The target is the Holliday junction resolvase RecU from Clostridia, possibly a single domain of it.

Target sequence: MRTGQANRGRPLEELIERAFAGLPGVQLFRQVNVWVPLKGGKRGAFPARGAPVDFVGAVHGVPVALECKEVAKGERFPLNGSRLPEKEVQAMKSFEEAGGRSFLLVAFWEPGLLAVYPFGTVEAEIASGSRSLSVEKGKMLSLSGENGVPAFNSLNLVKLLVECKAGDFGPSNA

Starting binder: EEEEEIEEEKKEVKEYAEQQMEDFLEEFEEEAKKYMPDKVVKAVVKVFKKFWEKNSGVEEIFKKIEE

The predicted pose of the binder on its target:
């Protein structure tokens, strides 16, 4: 018997990684801490902070950065420093400034929805003083699967990420 | 002497981080060339390089070395 997604660390990150593995034209790299050995390892290793987003990569020629979050119950994601640290906001912004596209992905487990937010939406909500981000402000995919294991249509996510490039995503509002 | 050891550790951290970025770019390019034109690969690599320059995490490690 499985106990649920919460017992497996970061289930959305694992789901994204598995969904895109081997998908043609998609390369995603999960960002992990980089360990720096000192003195050949005799003094141990420092964790070098990796990139402060969960994934960077390319989807059909579009450079993307993805940050993954989860909400167990309800339909709103809190916009506070504990749930969305400033360093993660700045990293997503920095990737946009470099010429890429940044997205916040939020799994809402209770309603069974994966919400996709372009960074411009997240930034606008923060700037407006909102304290939380509604699932309805994102583009939504169904989270469904067999035997209670959540899954989503990976080709639909790819399409959303590519359409965001074709559509006007506001980080280039300059 | 102690200052020299600190600078050596910083150099090791920086070189390691640069190698990790180079390895990442090589891995990306080797596979990407199979399905994207060279111009697109180079454009994406530029984005990754610009992002890494601002987000490598090396500066925080330097602070810990200096403590």
């Amino acid at each position: 018997m499985r106990t649920g997604q919460a017992n497996r660390g970061r289930p959305l990150e694992e789901l994204i990684e598995r969904a895109f593995a081997g998908l043609p034209g998609v390369q995603l790299f999960r960002q992990v801490n980089v360990w720096v050995p000192l003195k050949g390892g005799k003094r141990g290793a420092f964790p070098a902070r990796g990139a402060p987003v969960d994934f960077v990569g390319a989807v059909h020629g579009v450079p993307v950065a993805l940050e993954c979050k989860e909400v167990a119950k309800g339909e709103r994601f809190p916009l506070n420093g504990s749930r969305l640290p400033e360093k993660e906001v700045q990293a997503m912004k920095s990737f946009e400034e470099a010429g890429g596209r940044s997205f916040l992905l939020v799994a809402f487990w209770e309603p069974g929805l994966l919400a996709v937010y372009p960074f411009g939406t997240v930034e606008a909500e923060i700037a407006s003083g909102s304290r939380s981000l509604s699932v309805e402000k994102g583009k939504m995919l169904s989270l469904s699967g067999e035997n209670g294991v959540p899954a989503f249509n990976s080709l639909n996510l790819v399409k959303l990420l590519v359409e965001c490039k074709a559509g006007d995503f506001g980080p280039s509002n300059a | 002497e102690e200052e020299e050891e600190i600078e050596e550790e910083k150099k090791e951290v920086k070189e390691y981080a640069e190698q990790q970025m180079e390895d990442f770019l090589e891995e990306f390019e080797e596979e990407a060339k199979k399905y994207m034109p060279d111009k697109v690969v180079k454009a994406v690599v530029k984005v990754f390089k610009k992002f890494w320059e601002k987000n490598s995490g090396v500066e925080e490690i330097f602070k810990k070395i200096e403590e």

Every structure here, and every gain, loss or lack of change, is a computational estimate rather than a measurement.

Mutant 1 changes phenylalanine 51 to leucine in the starting binder, the first parent, and is computed to be strongly unfavorable. Phe51, on the binder's second helix, lies against the target's Ala51, Ala91, Ser94 and Phe95. With leucine there, the binder cannot be placed reliably. Leucine is still hydrophobic, so this patch probably needs the size or flat face of the ring.

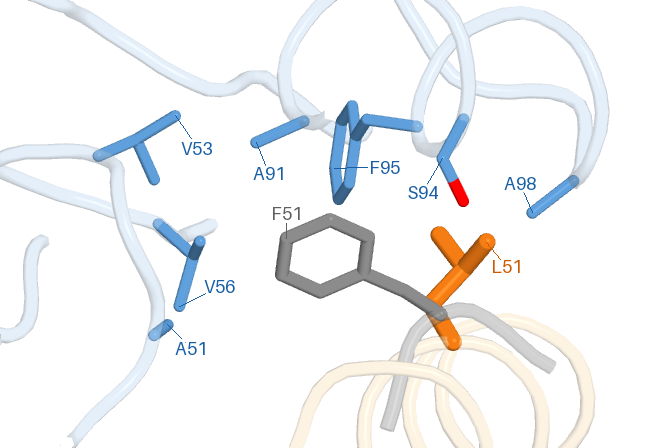
Phenylalanine 51 to leucine, laid onto the parent's pose near target Ala91, Ser94 and Phe95, with the old side chain gray, the new one orange and target residues blue. In every panel, a dashed line is a polar contact in that particular model; some don't hold up in repeat predictions, and the text doesn't count them.

Mutant 2 combines phenylalanine 28 to histidine, phenylalanine 48 to leucine and phenylalanine 51 to aspartate. The calculation strongly disfavors it. In the parent, Phe28 on the first helix meets target Gln27, Phe29 and Ala58, while the binder's Phe48 and Phe51 share target Phe95. No dependable pose emerges for the mutant. Replacing these rings with smaller or more polar groups plausibly strips away too much hydrophobic surface, though no single edit can be blamed.

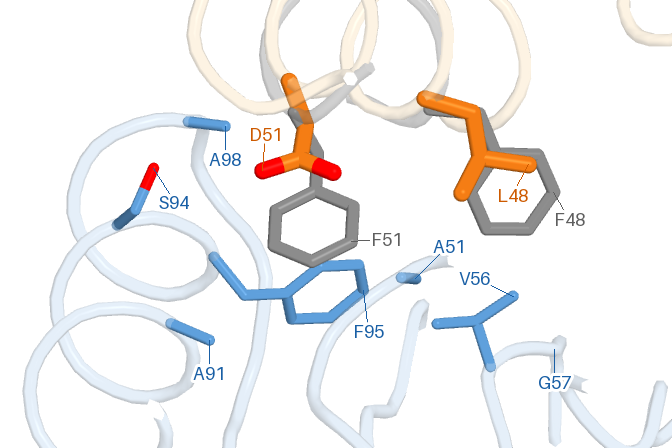
Phenylalanine 51 to aspartate and phenylalanine 48 to leucine, overlaid on the parent's pose beside target Val56, Gly57 and Phe95.

Mutant 3, isoleucine 61 to leucine, is predicted to be harmless. This third-helix residue keeps its contact with target Ala48 and adds target Phe46. Elsewhere, binder Phe48 reaches target Val56 and binder Gln20 leaves target Val34. The two similarly sized hydrophobic side chains seem interchangeable here, and the parent keeps isoleucine.

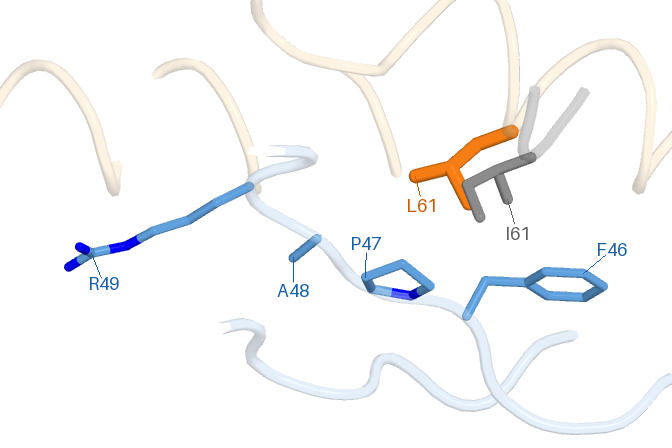
Isoleucine 61 to leucine, with target Phe46, Pro47, Ala48 and Arg49.

Mutant 4 shortens glutamate 31 to aspartate, and the predicted effect is positive. On the first helix, Glu31 simply rests against target Gln27, whereas Asp31 also hydrogen-bonds to it. The charge is unchanged, so the shorter side chain may hold its carboxylate better for the glutamine's amide. Binder Met36 also takes over from Val40 against target Gly61, and binder Phe48 gains target Val56. This mutant becomes the parent.

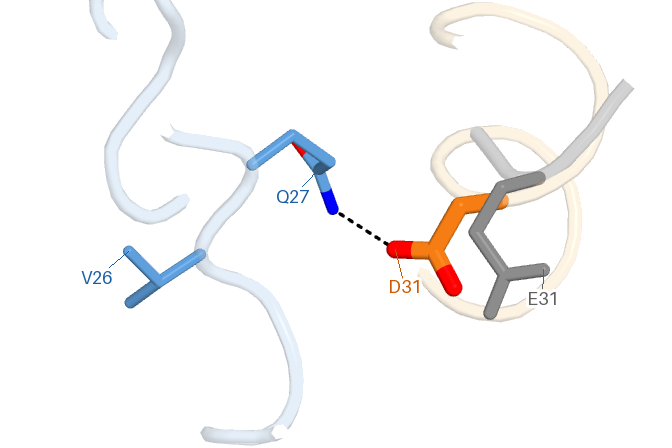
Glutamate 31 to aspartate, beside target Val26 and Gln27.

Mutant 5, phenylalanine 51 to methionine, is predicted to be very harmful. The parent's ring sits against target Ala91, Ser94 and Phe95, but the methionine version has no trustworthy placement. A long, flexible hydrophobic chain apparently cannot stand in for the rigid ring any more than leucine can.

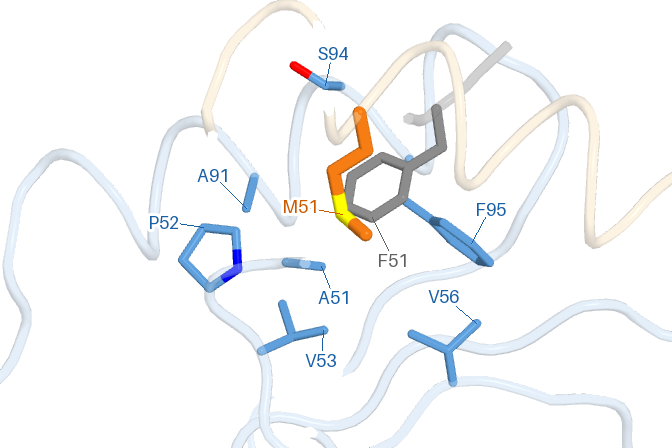
Phenylalanine 51 to methionine, among target Ala51, Ala91, Ser94 and Phe95.

Mutant 6 carries alanine 17 to phenylalanine, valine 40 to glutamate and valine 44 to asparagine, a set computed to be unfavorable. Position 17, on the first helix, has no lasting target contact in either form, and position 40, on the second, only grazes target Gly61. Asn44 stays against target Pro63 and hydrogen-bonds to the backbone of target Gly61, while binder Asp31 loses its bond to target Gln27. That loss or the partial burial of a polar amide could be the cost, but the edits are not separated.

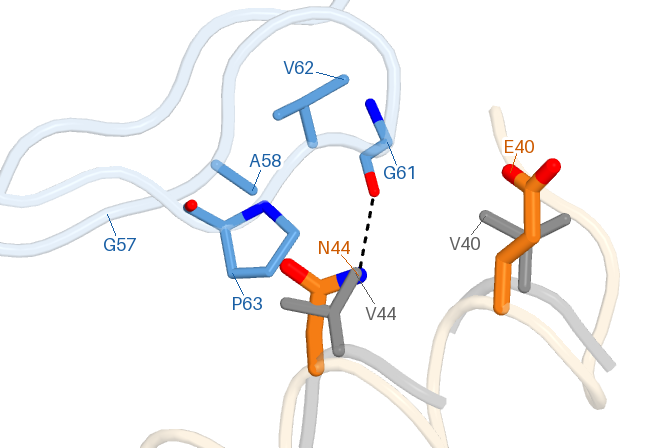
Valine 44 to asparagine and valine 40 to glutamate, near target Gly61, Val62 and Pro63.

Mutant 7 changes aspartate 31 to lysine and is computed to be neutral. Lysine gives up the hydrogen bond to target Gln27 but still touches that residue and extends to target Phe29. Packing by its long aliphatic stem may offset the lost bond, and a negative charge seems unnecessary here. Asp31 stays in the parent.

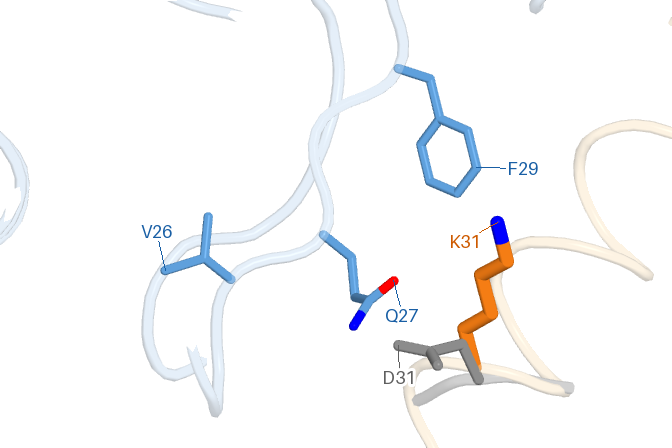
Aspartate 31 to lysine, with target Val26, Gln27 and Phe29.

Mutant 8 repeats phenylalanine 51 to leucine, now alongside Asp31, and the predicted effect is strongly negative. The ring's contacts with target Ala91, Ser94 and Phe95 again give way to an uncertain pose. The gain on the first helix evidently does not make the ring dispensable.

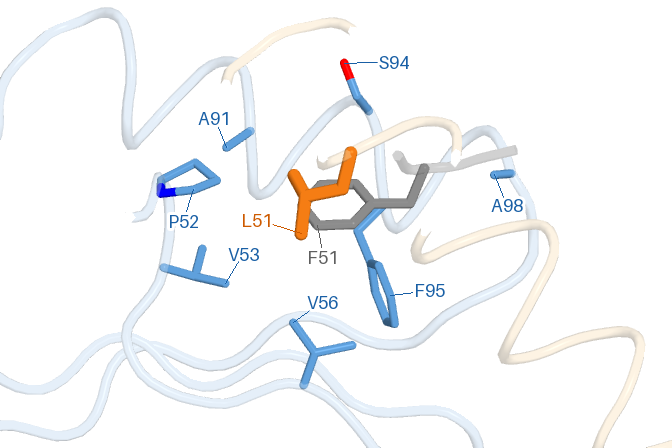
Phenylalanine 51 to leucine, near target Val56, Ala91, Ser94 and Phe95.

Mutant 9, lysine 50 to serine, is heavily disfavored by the calculation. Lys50 on the second helix leans on target Ala98, which serine scarcely reaches. Binder Met36 and Phe48 also lose target Gly61 and Val56, respectively, although binder Phe24 picks up the latter. The lysine has no salt bridge to the target, so its hydrocarbon stem or greater helix preference may be what matters. These modest contact changes do not fully explain so large a drop.

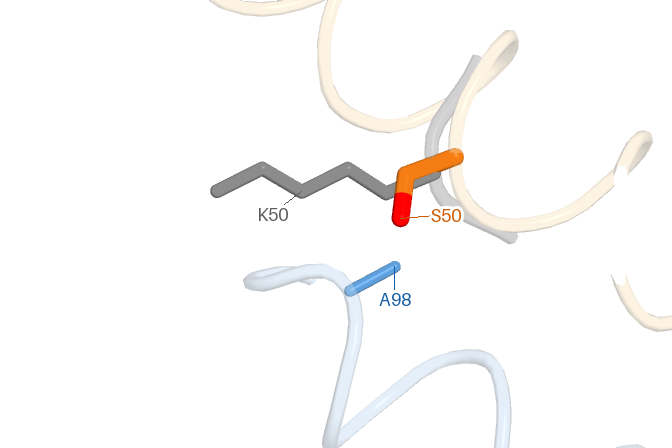
Lysine 50 to serine, opposite target Ala98.

Mutant 10 takes glycine 57 to glutamine, with no appreciable predicted effect. Near the start of the third helix, the glycine just brushes target Arg49, while glutamine settles against target Pro47. There seems to be room for a side chain but little reward for this contact, and the parent retains glycine.

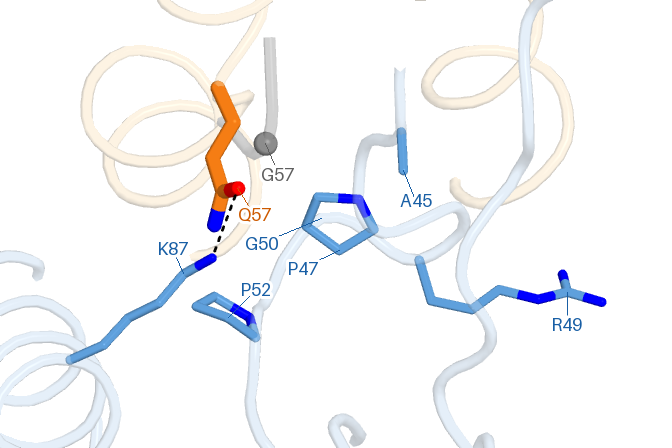
Glycine 57 to glutamine, with target Pro47, Arg49 and Gly50.

Mutant 11 joins glutamine 20 to isoleucine, methionine 36 to phenylalanine and serine 56 to proline, and is predicted to be helpful. Neither Gln20 nor Ser56 holds a steady target contact in the parent. Now Ile20 on the first helix nestles against target Val34, Phe46 and Ala48, and Pro56 meets target Ala51 from the start of the third helix, a place where proline fits well. In the loop after the first helix, Phe36 trades the methionine's contact with target Gly61 for target Gly25 and His60.

Nearby, binder Phe51 gains target Arg49 and Gly50, and binder Trp52 hydrogen-bonds to the backbone of target Ala48, while binder Asn55 loses its bond to target Ser94. Broader nonpolar coverage is a likely reason for the gain, though this mutant cannot apportion the credit. All three edits pass into the new parent.

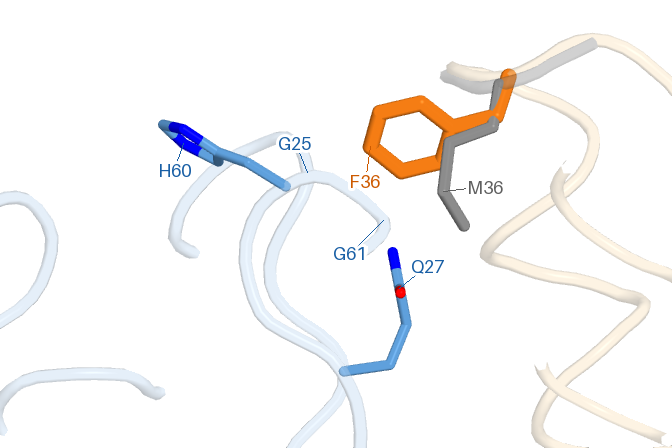
Methionine 36 to phenylalanine, beside target Gly25, Gln27, His60 and Gly61.

Mutant 12 makes the edits tyrosine 16 to isoleucine, aspartate 31 to lysine and tryptophan 52 to phenylalanine. Together they are computed to be unfavorable. Tyr16 on the first helix covers target Val34 and Val36, whereas isoleucine only skims target Val36 and Phe46. Phe52 on the second helix keeps target Arg49 and Gly50 but loses target Phe46 and, lacking the indole NH, the bond to target Ala48. Lys31 repeats its earlier neutral exchange of contacts, so suspicion falls on the two aromatic replacements.

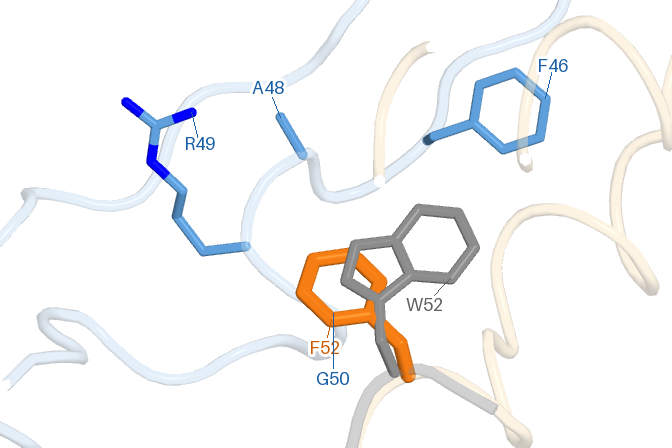
Tryptophan 52 to phenylalanine, with target Phe46, Ala48, Arg49 and Gly50.

Mutant 13 returns to phenylalanine 51 to methionine, which the calculation strongly disfavors on this parent too. The ring now spans target Arg49, Gly50, Ala51, Ser94 and Phe95, and without it the binder's position is unresolved. Even the broader interface appears to depend on this anchor.

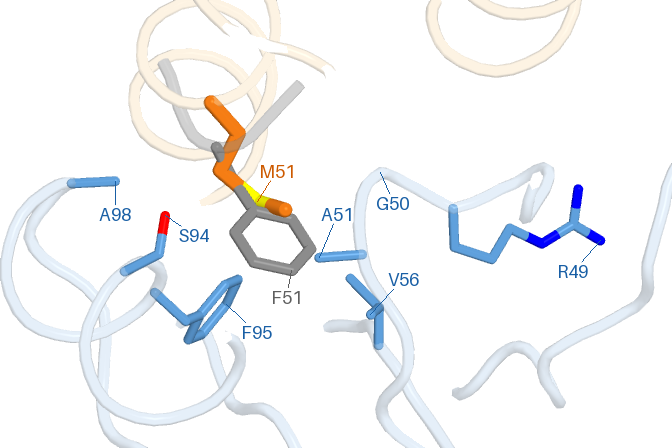
Phenylalanine 51 to methionine, superimposed on the parent's pose by target Arg49, Gly50, Ser94 and Phe95.

For mutant 14, with aspartate 31 to lysine, valine 44 to asparagine and glycine 57 to aspartate, the predicted effect is strongly negative. Lys31 again swaps the bond to target Gln27 for contact with target Phe29, and Asn44 again bonds to the backbone of target Gly61. Asp57 loses the glycine's faint contacts with target Ala45, Phe46 and Pro47. Since the lysine is tolerated alone on an earlier parent, the other two edits are likelier causes.

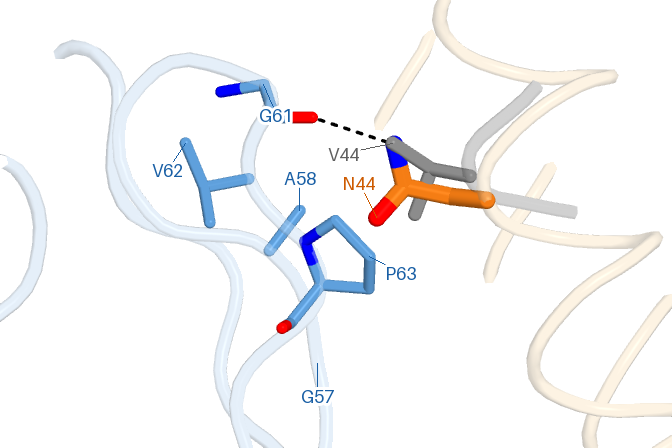
Valine 44 to asparagine, near target Ala58, Gly61 and Pro63.

Mutant 15 isolates valine 44 to asparagine and is predicted to be very harmful. Asn44 keeps the contact with target Pro63 and adds the bond to the backbone of target Gly61. Among changes farther away, binder Glu9 gains a salt bridge to target Arg43, while binder Tyr16 loses target Val34 and binder Phe24 and Phe51 lose target Arg49. A hydrogen bond probably fails to repay the cost of taking an amide out of water at a site suited to valine.

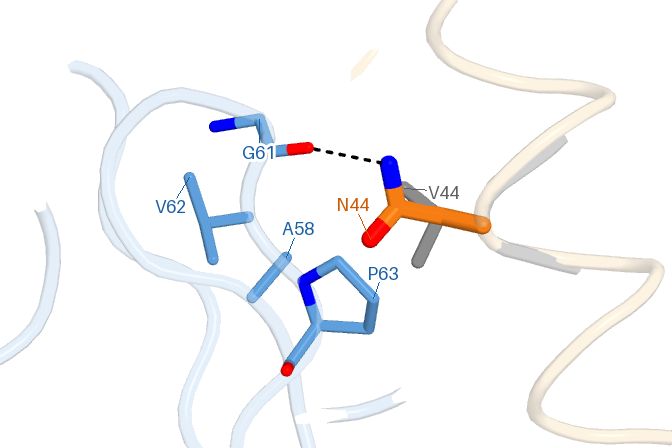
Valine 44 to asparagine, with target Gly61, Val62 and Pro63.

Mutant 16, glycine 57 to aspartate alone, is computed to be highly unfavorable. The glycine lies lightly against target Ala45, Phe46 and Pro47, but aspartate finds no stable partner and the binder shifts. Binder Glu9 loses its backbone bond and contact with target Lys39, and binder Tyr16 exchanges target Val34 for Pro37. Glutamine is tolerated here on an earlier parent, so the trouble may be the charge, or a tighter fit beside binder Pro56, rather than a general need for glycine.

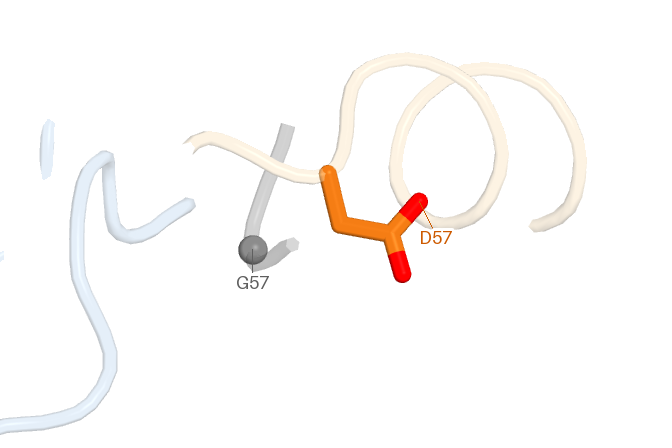
Glycine 57 to aspartate, with the parent laid onto the mutant's pose and no target residue near enough to draw.

Mutant 17 has only tyrosine 16 to isoleucine and is disfavored by the calculation. Isoleucine holds target Val36 and reaches target Phe46 but gives up target Val34. The bond from binder Trp52 to target Ala48 also disappears, as do the contacts of binder Phe51 and Asn55 with target Arg49 and Pro47, respectively. The broad ring probably bridges the target's valines better than a short, branched side chain can.

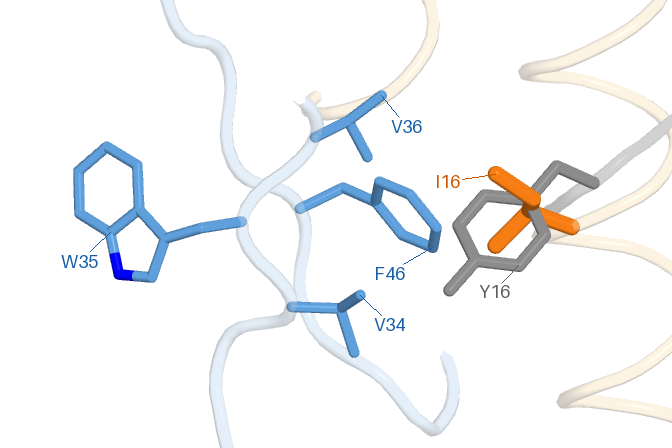
Tyrosine 16 to isoleucine, beside target Val34, Trp35, Val36 and Phe46.

Mutant 18 reverts proline 56 to serine, and the predicted effect is negative. The contact with target Ala51 vanishes, binder Ala17 and Ile20 leave target Phe46, and binder Phe51 leaves target Arg49, although binder Asn55 recovers its bond to target Ser94. This supports a contribution from proline to the gain in mutant 11, perhaps through both its own packing and a stiffer start to the third helix.

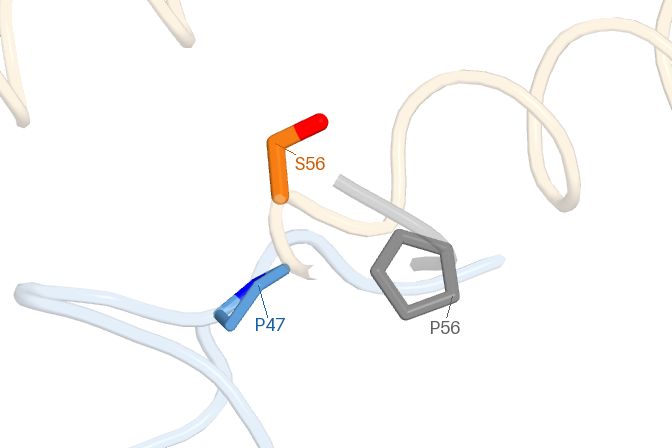
Proline 56 to serine near target Pro47, with the parent laid onto the mutant's pose.

The best design is mutant 11, computed to be far more favorable than the start, with a confidently modelled interface. It carries glutamine 20 to isoleucine, glutamate 31 to aspartate, methionine 36 to phenylalanine and serine 56 to proline.

Final binder: EEEEEIEEEKKEVKEYAEQIMEDFLEEFEEDAKKYFPDKVVKAVVKVFKKFWEKNPGVEEIFKKIEE

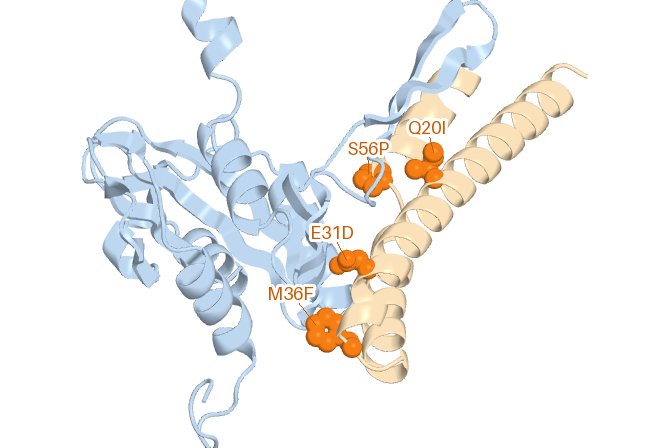
The final complex, with the target pale blue, the binder pale orange and side chains that differ from the start as orange spheres.

Against this target, the predictions favor a broad, mostly nonpolar face anchored by binder Phe51, which lies between the target's Arg49 to Ala51 loop and its helix at Ser94 and Phe95. They also prefer the binder's aromatic Tyr16 over target Val34 and Val36, nonpolar Val44 against target Pro63, long Lys50 against target Ala98, and rigid Pro56 by target Ala51. The binder's hydrophobic Ile20, Phe28, Phe36, Phe48 and Trp52 fill out the interface, though their support comes only from modelled contacts and combined edits.

There is some latitude at binder position 31, where aspartate or lysine suits target Gln27, and, on the starting design, at position 61, where isoleucine and leucine fare alike. The predictions argue against leucine or methionine at binder position 51, isoleucine at 16, serine at 50 or 56, aspartate at 57, and asparagine at 44, even though that asparagine adds a hydrogen bond.